Mutating an antibody Fv against a PLAT domain-containing protein

The starting design is an antibody Fv modelled against a PLAT domain-containing protein from Natrialbaceae, where it sits across several strands and their neighbouring loops. Every structure and binding outcome here is computed, not measured.

Target: MSSNYSSNQSVLSYIEIANADNQPHTIHVRVDYENEEIFSDSYVIKGRNESGPLQHQWINQDWPDEPGHFRVHMRMDRNSEWITVDSKEASDEYALQIAYWIGGDGSGIPYWETIDFESYEEGRQESIVV

Starting design: VH: QVQLQESGPGLVKPSETLSLTCTVSGFSVGYYYLHWVRQAPGKGLEWLGVITDRGRTRYNTPFTSRLTISVDTSKNQFSLKLSSVTAADTAVYYCARFDDFYFDHWGQGTLVTVSS VL: EIVLTQSPDFQSVTPKEKVTITCRASQSVQNVLHWYQQKPDQSPKLLIKHASTLESGIPSRFSGSGSGTDFTLTINSLEAEDAATYYCQQGYSLRSTFGQGTKLEIK

Co-folded model of the target and the binder:
Amino acid sequence: MSSNYSSNQSVLSYIEIANADNQPHTIHVRVDYENEEIFSDSYVIKGRNESGPLQHQWINQDWPDEPGHFRVHMRMDRNSEWITVDSKEASDEYALQIAYWIGGDGSGIPYWETIDFESYEEGRQESIVV
Amino acid sequence: QVQLQESGPGLVKPSETLSLTCTVSGFSVGYYYLHWVRQAPGKGLEWLGVITDRGRTRYNTPFTSRLTISVDTSKNQFSLKLSSVTAADTAVYYCARFDDFYFDHWGQGTLVTVSS
Amino acid sequence: EIVLTQSPDFQSVTPKEKVTITCRASQSVQNVLHWYQQKPDQSPKLLIKHASTLESGIPSRFSGSGSGTDFTLTINSLEAEDAATYYCQQGYSLRSTFGQGTKLEIK
Repeated sequence: MSSNYSSNQSVLSYIEIANADNQPHTIHVRVDYENEEIFSDSYVIKGRNESGPLQHQWINQDWPDEPGHFRVHMRMDRNSEWITVDSKEASDEYALQIAYWIGGDGSGIPYWETIDFESYEEGRQESIVV
Repeated sequence: QVQLQESGPGLVKPSETLSLTCTVSGFSVGYYYLHWVRQAPGKGLEWLGVITDRGRTRYNTPFTSRLTISVDTSKNQFSLKLSSVTAADTAVYYCARFDDFYFDHWGQGTLVTVSS
Repeated sequence: EIVLTQSPDFQSVTPKEKVTITCRASQSVQNVLHWYQQKPDQSPKLLIKHASTLESGIPSRFSGSGSGTDFTLTINSLEAEDAATYYCQQGYSLRSTFGQGTKLEIK
């Protein structure tokens, strides 16, 4: 896939969860494609020892490898509210790359950027090697 | 105790490559996102780029063609190379550790002067 | 790129006065906006994290507020030692950026 992306449509790359807190956390992830839920799962991410390595979880792409309208909903633990990253608000490159960072204080914030095709292809290879 | 320290030549000739190393202690370079930030004399802080704990890099747009950030886990160091420098690249260069969306530890900074 | 614009660029202030510095983001950064103090020949020092949380060891005369695009750093009773340059920084994007800085001097 190369030259014809739309500013309001992008491909959704893999999702990364990183935990810098010393406590484990559960992250619930849902993906809507064109207003239809196409992915839903939950991941328990181990806590990090002080000054130790970040704990990572990759959610390998299991949704269409096609440009479109993606909404990625993420919720931590037993919180009642979901945080949503909407590709229409974020897409100005080939793909949307999302990470959910759990800070050392246990707070969670979506962490995202748009990436070009070459970076997208690199990310697919890295997520496979997990 | 977490510490970061920049090192490298303080004088670089125009058109050459500026090369700096950040040596860290109290943590492993492979465990954190690590950034370079610079500050021209009398000017503000300018973000240059980041290397993630997985080795991915992202650079500030004006520097994309000239900047390389790399890590050496065996020496617990990460490095900056900036090619084709001009006088505009004269600055104090800082390495910084990124955690929880902010810079929690900074090096002391090293002045690099670009002059004939 | 997320651009942070601080105001004012420079302010000459009298001790004991209240000082307000603003930072406006070109797009929402939620609460992922932080404030640093930098004295001459020193590295930046974190004051406020996540818009309003005071860093440990920072005097309570410093406070922060705001969310989204508009943020404020307040020094409620200025001390002579607060003469410095202040920067906001957003960590909402992997491409972190800083405001241009606000220099405070004591009259």

Numbering is sequential along each chain, and VH or VL marks the antibody's residues. VH F101 rests against target W101, I109 and Y111, and VH Y33 against target L54 and W101. VH R58 forms a salt bridge with target E113, while VL V32 and L94 meet target I109 and Y111, respectively. Each design is made from and compared with the parent sequence, the best so far.

Is VH D100S expected to keep, gain or lose binding?

Result: Likely to gain binding. In CDR-H3, the aspartate lies against target G103, near the similarly charged D105. Serine hydrogen bonds to the backbone of target G104 and D105, and probably also relieves repulsion. The mutation is carried forward.

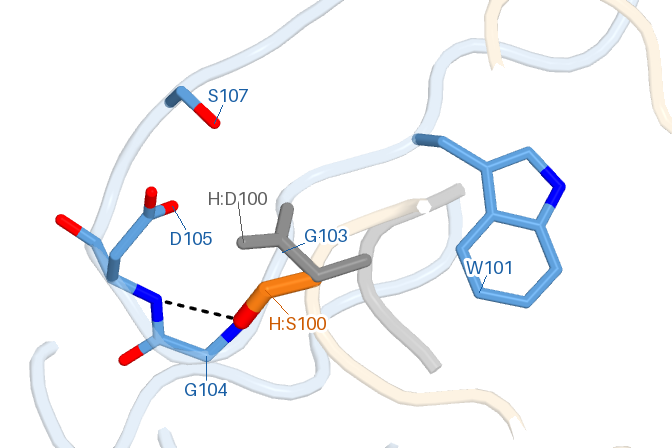
VH D100S by target G103, G104 and D105, with the old side chain gray, the new one orange and the target blue. Dashes in these pictures mark polar contacts in a single prediction; the description keeps to bonds found in a majority of the models.

Is VH F98Y with VH S100D a better, worse or equivalent binder?

Result: A far worse binder, by prediction. The parent's CDR-H3 meets target W101 through VH F98 and the target's G104–D105 backbone through VH S100, but this design cannot be placed reliably. The starting design docks despite the same aspartate, which casts suspicion on the added tyrosine hydroxyl.

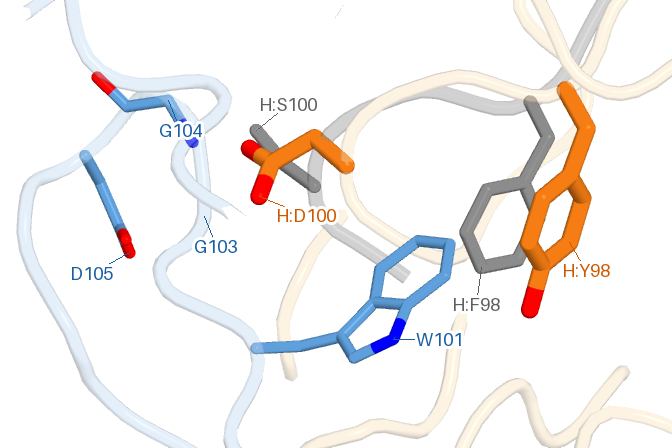
VH F98Y and S100D near target W101, G104 and D105.

Which binds more strongly, VL Y92V or the parent sequence?

Result: Neither; they are predicted to be equivalent. The CDR-L3 tyrosine leans on target I109, whereas valine only grazes the stretch from I109 to W112. A smaller nonpolar side chain seems sufficient.

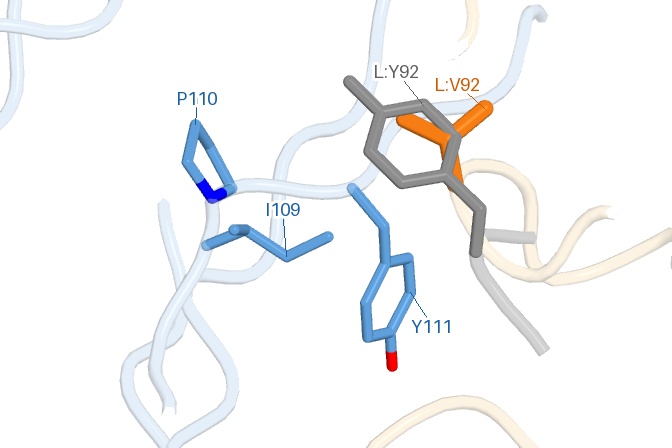
VL Y92V beside target I109, P110 and Y111.

Is VH R56W with VL L94Y an improvement or a regression?

Result: Neither; modelled binding is on par. In CDR-H2, tryptophan gives up arginine's hydrogen bond to target Y14 and salt bridge to target E126, and finds no lasting partner. VL Y94 contacts target Y111, as leucine does.

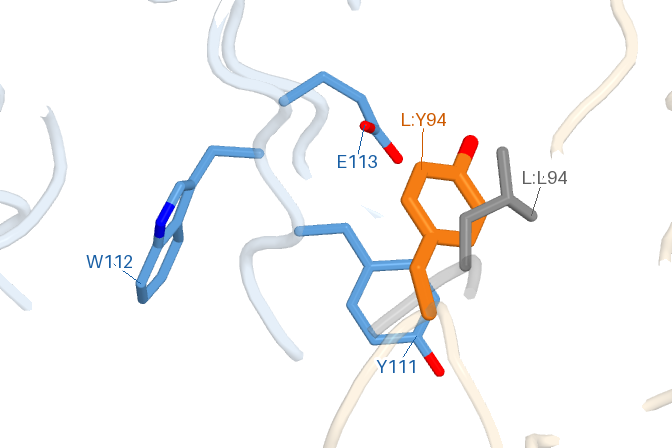
VL L94Y near target Y111, W112 and E113.

VH R54Y with VH R56M: keep or toss?

Result: Either, as predicted binding is unaffected; the parent sequence stays. VH Y54 retains contact with target H56 and W58 and adds a hydrogen bond to target E16. Methionine loses the polar links to target Y14 and E126, so gain and loss may cancel.

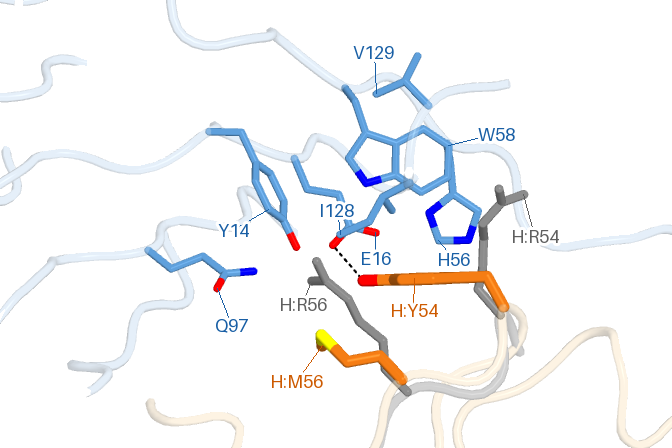
VH R54Y and R56M among target Y14, E16, H56 and W58.

After VH D53S and VH D99T, does binding go down?

Result: Yes, predicted binding falls sharply. In the parent, VH D53 touches target L54 and hydrogen bonds to target H56, while VH D99 only skims the surface. The design finds no dependable placement. Losing the hydrogen bond could be responsible, but the mutations are not separated.

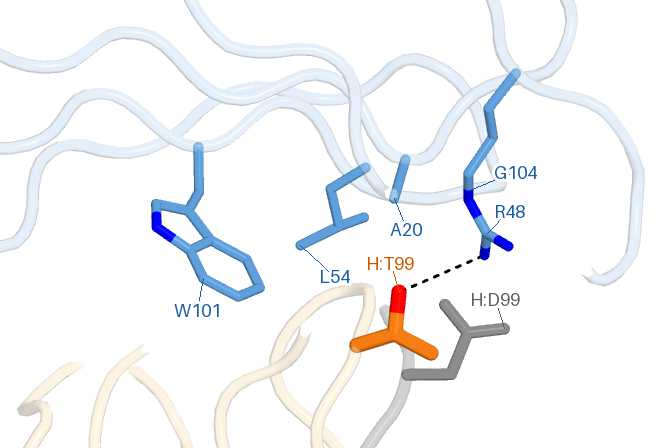
VH D99T near target A20, R48 and G104.

Should VH D99L with VL L94Y keep, gain or lose binding?

Result: Likely to gain binding. Leucine settles against target A20 and G104, which aspartate hardly reaches, and VH S100 now presses against target D105. VL Y94 keeps the contact with target Y111. A better nonpolar fit in CDR-H3 is plausible, though neither mutation is tested alone. Both are carried forward.

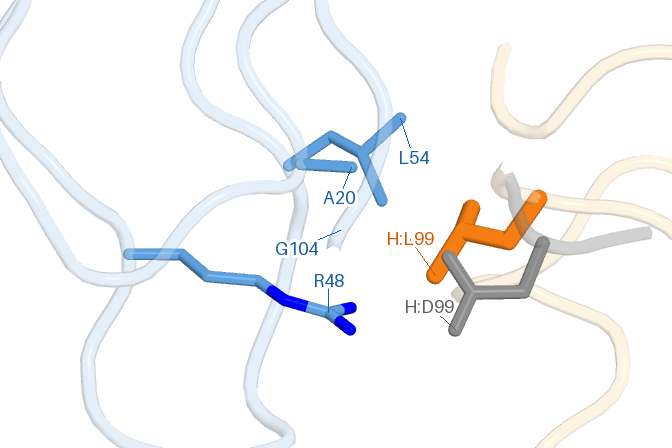
VH D99L near target A20, R48 and G104.

Does VH Y33W with VL G91F make a better, worse or equivalent binder?

Result: Equivalent, by prediction. In CDR-H1, the larger ring keeps target W101 and trades target L54 for Y111. VL residue 91 hydrogen bonds to target Y111 through its backbone, which either amino acid can supply.

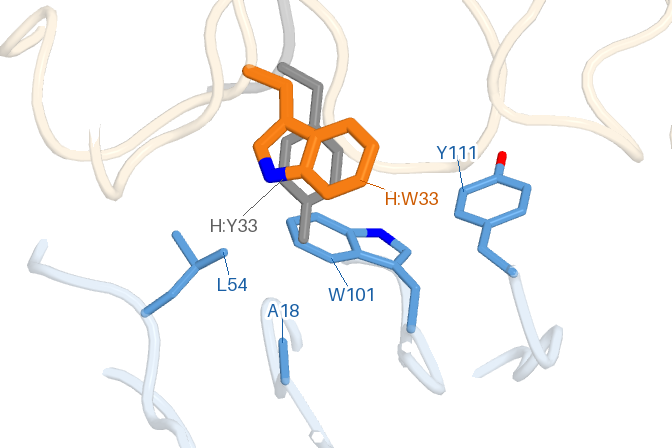
VH Y33W among target L54, W101 and Y111.

Which is stronger, VH S100D with VL Y94L or the parent sequence?

Result: The parent is predicted to bind more strongly. Aspartate keeps the hydrogen bond to target G104 but loses its contacts with target D105, and VH F101 leaves target S107. VL L94 still meets target Y111, and VL R95 gains a salt bridge to target E113. Renewed repulsion at D105 would explain the drop, although both reversions may contribute.

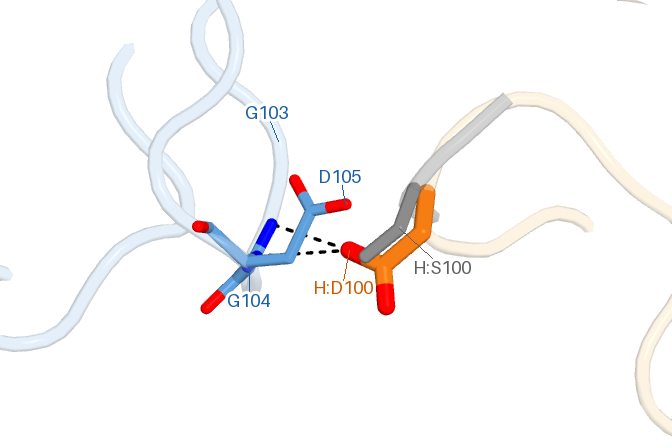
VH S100D beside target G103, G104 and D105.

Is VH R58Y with VL V32N an improvement or a regression?

Result: A large predicted regression. Tyrosine stays against target E113 without the salt bridge, and VH L99 loses target A20. In CDR-L1, asparagine replaces valine against target I109, probably a poor match of polar amide and nonpolar surface. Either mutation could carry the cost.

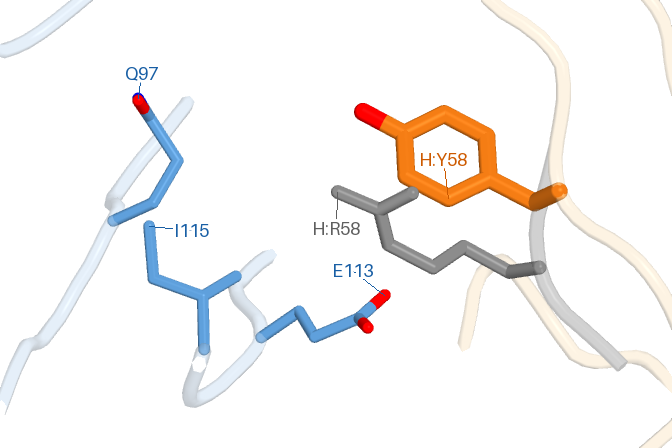
VH R58Y near target Q97, E113 and I115.

VL Y92S: keep or toss?

Result: Toss; predicted binding worsens greatly. Serine leaves target I109 for Y111 and a hydrogen bond to E113, and the antibody shifts. VH gains contacts at target E16 and H56 but loses others at R48, E113 and A20. Since valine is tolerated here, some nonpolar bulk may help hold the original orientation.

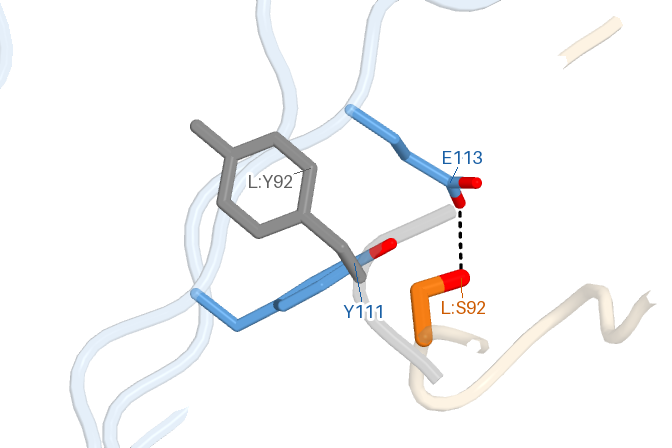
VL Y92S near target Y111 and E113, with the old binder laid onto the new pose.

Does binding go down after VH L99F and VL S93T?

Result: No, it is predicted to stay level. Phenylalanine keeps target G104 but loses A20, while VH F98 and S100 pick up contacts that may compensate. Serine and threonine at VL 93 both merely brush target Y111.

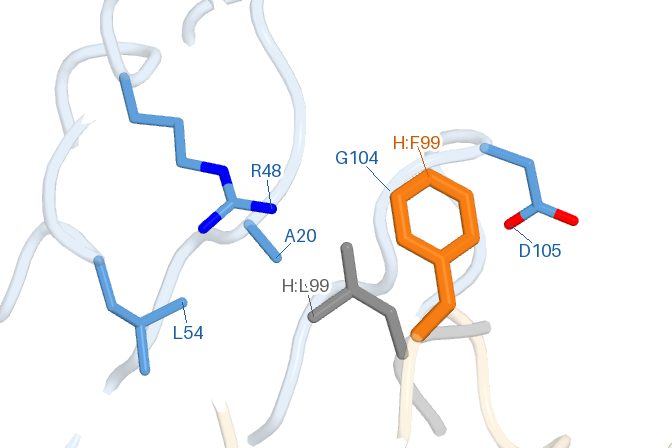
VH L99F near target A20, G104 and D105.

Is VH Y33L with VH F101R expected to keep, gain or lose binding?

Result: Likely to lose a great deal. The parent's rings cover target L54, W101, S107, I109 and Y111, and without them no convincing complex emerges. Burying arginine's charge on this largely hydrophobic patch is probably costly, though the leucine may also hurt.

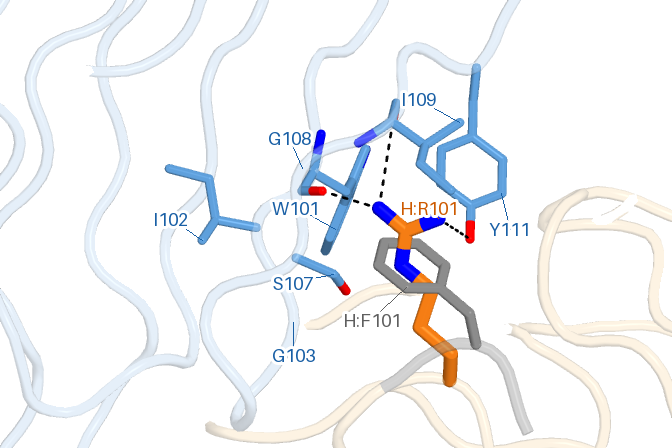
VH F101R among target W101, S107, I109 and Y111.

Is VL G91Y a better, worse or equivalent binder?

Result: Equivalent in the model. Tyrosine preserves the backbone hydrogen bond to target Y111 and adds packing there, but VL Y92 loses target I109, apparently an even trade.

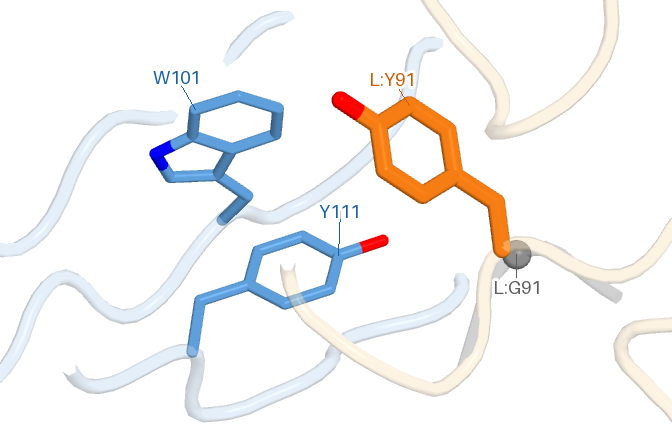
VL G91Y beside target W101 and Y111.

Which binds more strongly, VH Y31F or the parent sequence?

Result: Neither; the predictions look equivalent. Both CDR-H1 residues lie against target G52 and P53 and make a backbone hydrogen bond to target R48, so the hydroxyl seems dispensable.

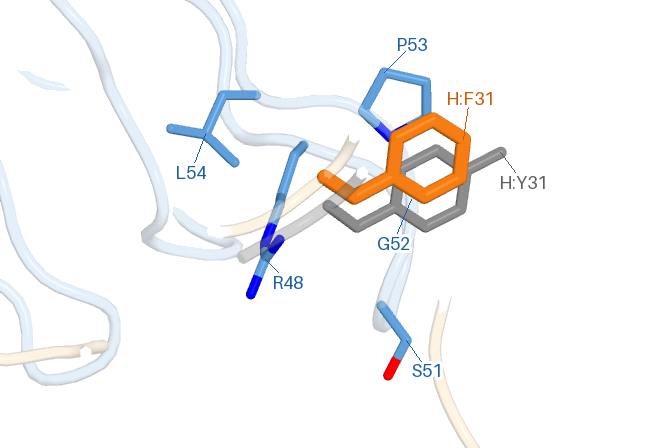
VH Y31F by target R48, G52 and P53.

Is VH R54H with VL Q30W an improvement or a regression?

Result: A large regression in predicted binding. Histidine contacts target W58 where arginine meets H56. Tryptophan lies against target I83 and P110, where glutamine scarcely reaches I83. Meanwhile VH S100 and F101 lose packing against target D105 and S107, respectively, suggesting that the pair unsettles CDR-H3.

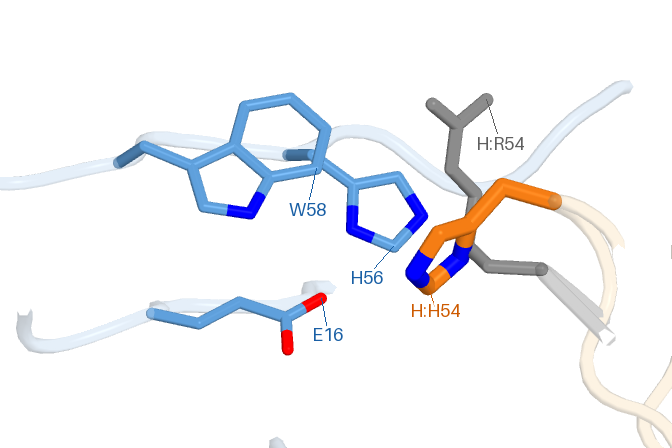
VH R54H near target E16, H56 and W58.

VH Y33W with VH R58Y: keep or toss?

Result: Keep; predicted binding improves. Tryptophan spans target W101 and Y111 instead of L54 and W101, and tyrosine replaces the salt bridge to target E113 with a hydrogen bond. VH F98 loses target W101, but VL Y94 now hydrogen bonds to it and touches target W112, and VH Y32 meets target R48. Neither mutation brings a gain in its earlier pairing, so they may cooperate, or their earlier partners may mask a benefit. Both are carried forward.

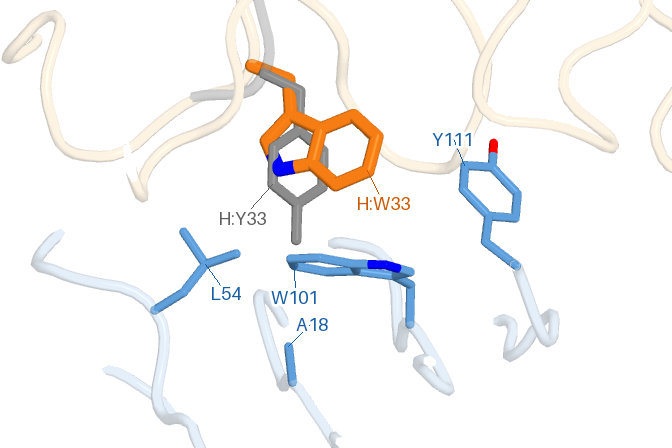
VH Y33W among target L54, W101 and Y111.

The best design overall combines VH Y33W, R58Y, D99L and D100S with VL L94Y. Its interface is confidently modelled, and it is predicted to bind far better than the starting design.

Final design: VH: QVQLQESGPGLVKPSETLSLTCTVSGFSVGYYWLHWVRQAPGKGLEWLGVITDRGRTYYNTPFTSRLTISVDTSKNQFSLKLSSVTAADTAVYYCARFLSFYFDHWGQGTLVTVSS VL: EIVLTQSPDFQSVTPKEKVTITCRASQSVQNVLHWYQQKPDQSPKLLIKHASTLESGIPSRFSGSGSGTDFTLTINSLEAEDAATYYCQQGYSYRSTFGQGTKLEIK

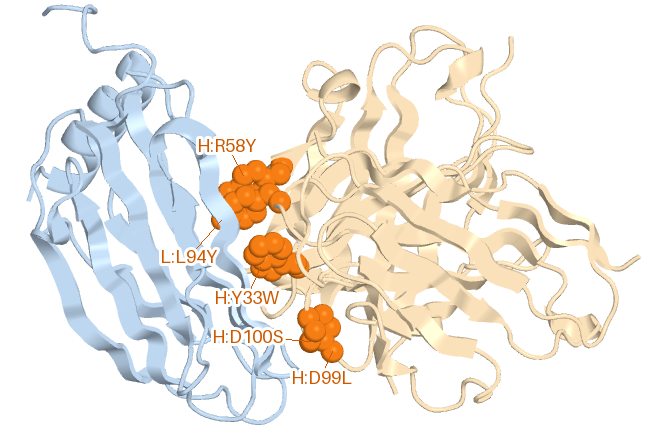
The final complex, with the target pale blue, the binder pale orange and the mutated side chains as orange spheres.

The predictions favor aromatic cover for target W101, I109 and Y111, shared among VH W33, VH F101 and VL Y94, with nonpolar support from VL V32 and Y92. Near target G104 and D105, they favor a hydrophobic residue at VH 99 and a small, neutral hydrogen-bonding serine at VH 100. In CDR-H2, the favored design hydrogen bonds to target H56 through VH D53 and to target E113 through VH Y58. VH 56 and VL 91 appear tolerant of change.

The clearest things to avoid are negative charge at VH 100 and serine at VL 92. Arginine at VH 101, tyrosine at VH 98, serine at VH 53 and asparagine at VL 32 are also suspect, as is VH R54H with VL Q30W, though that evidence comes only from paired mutations.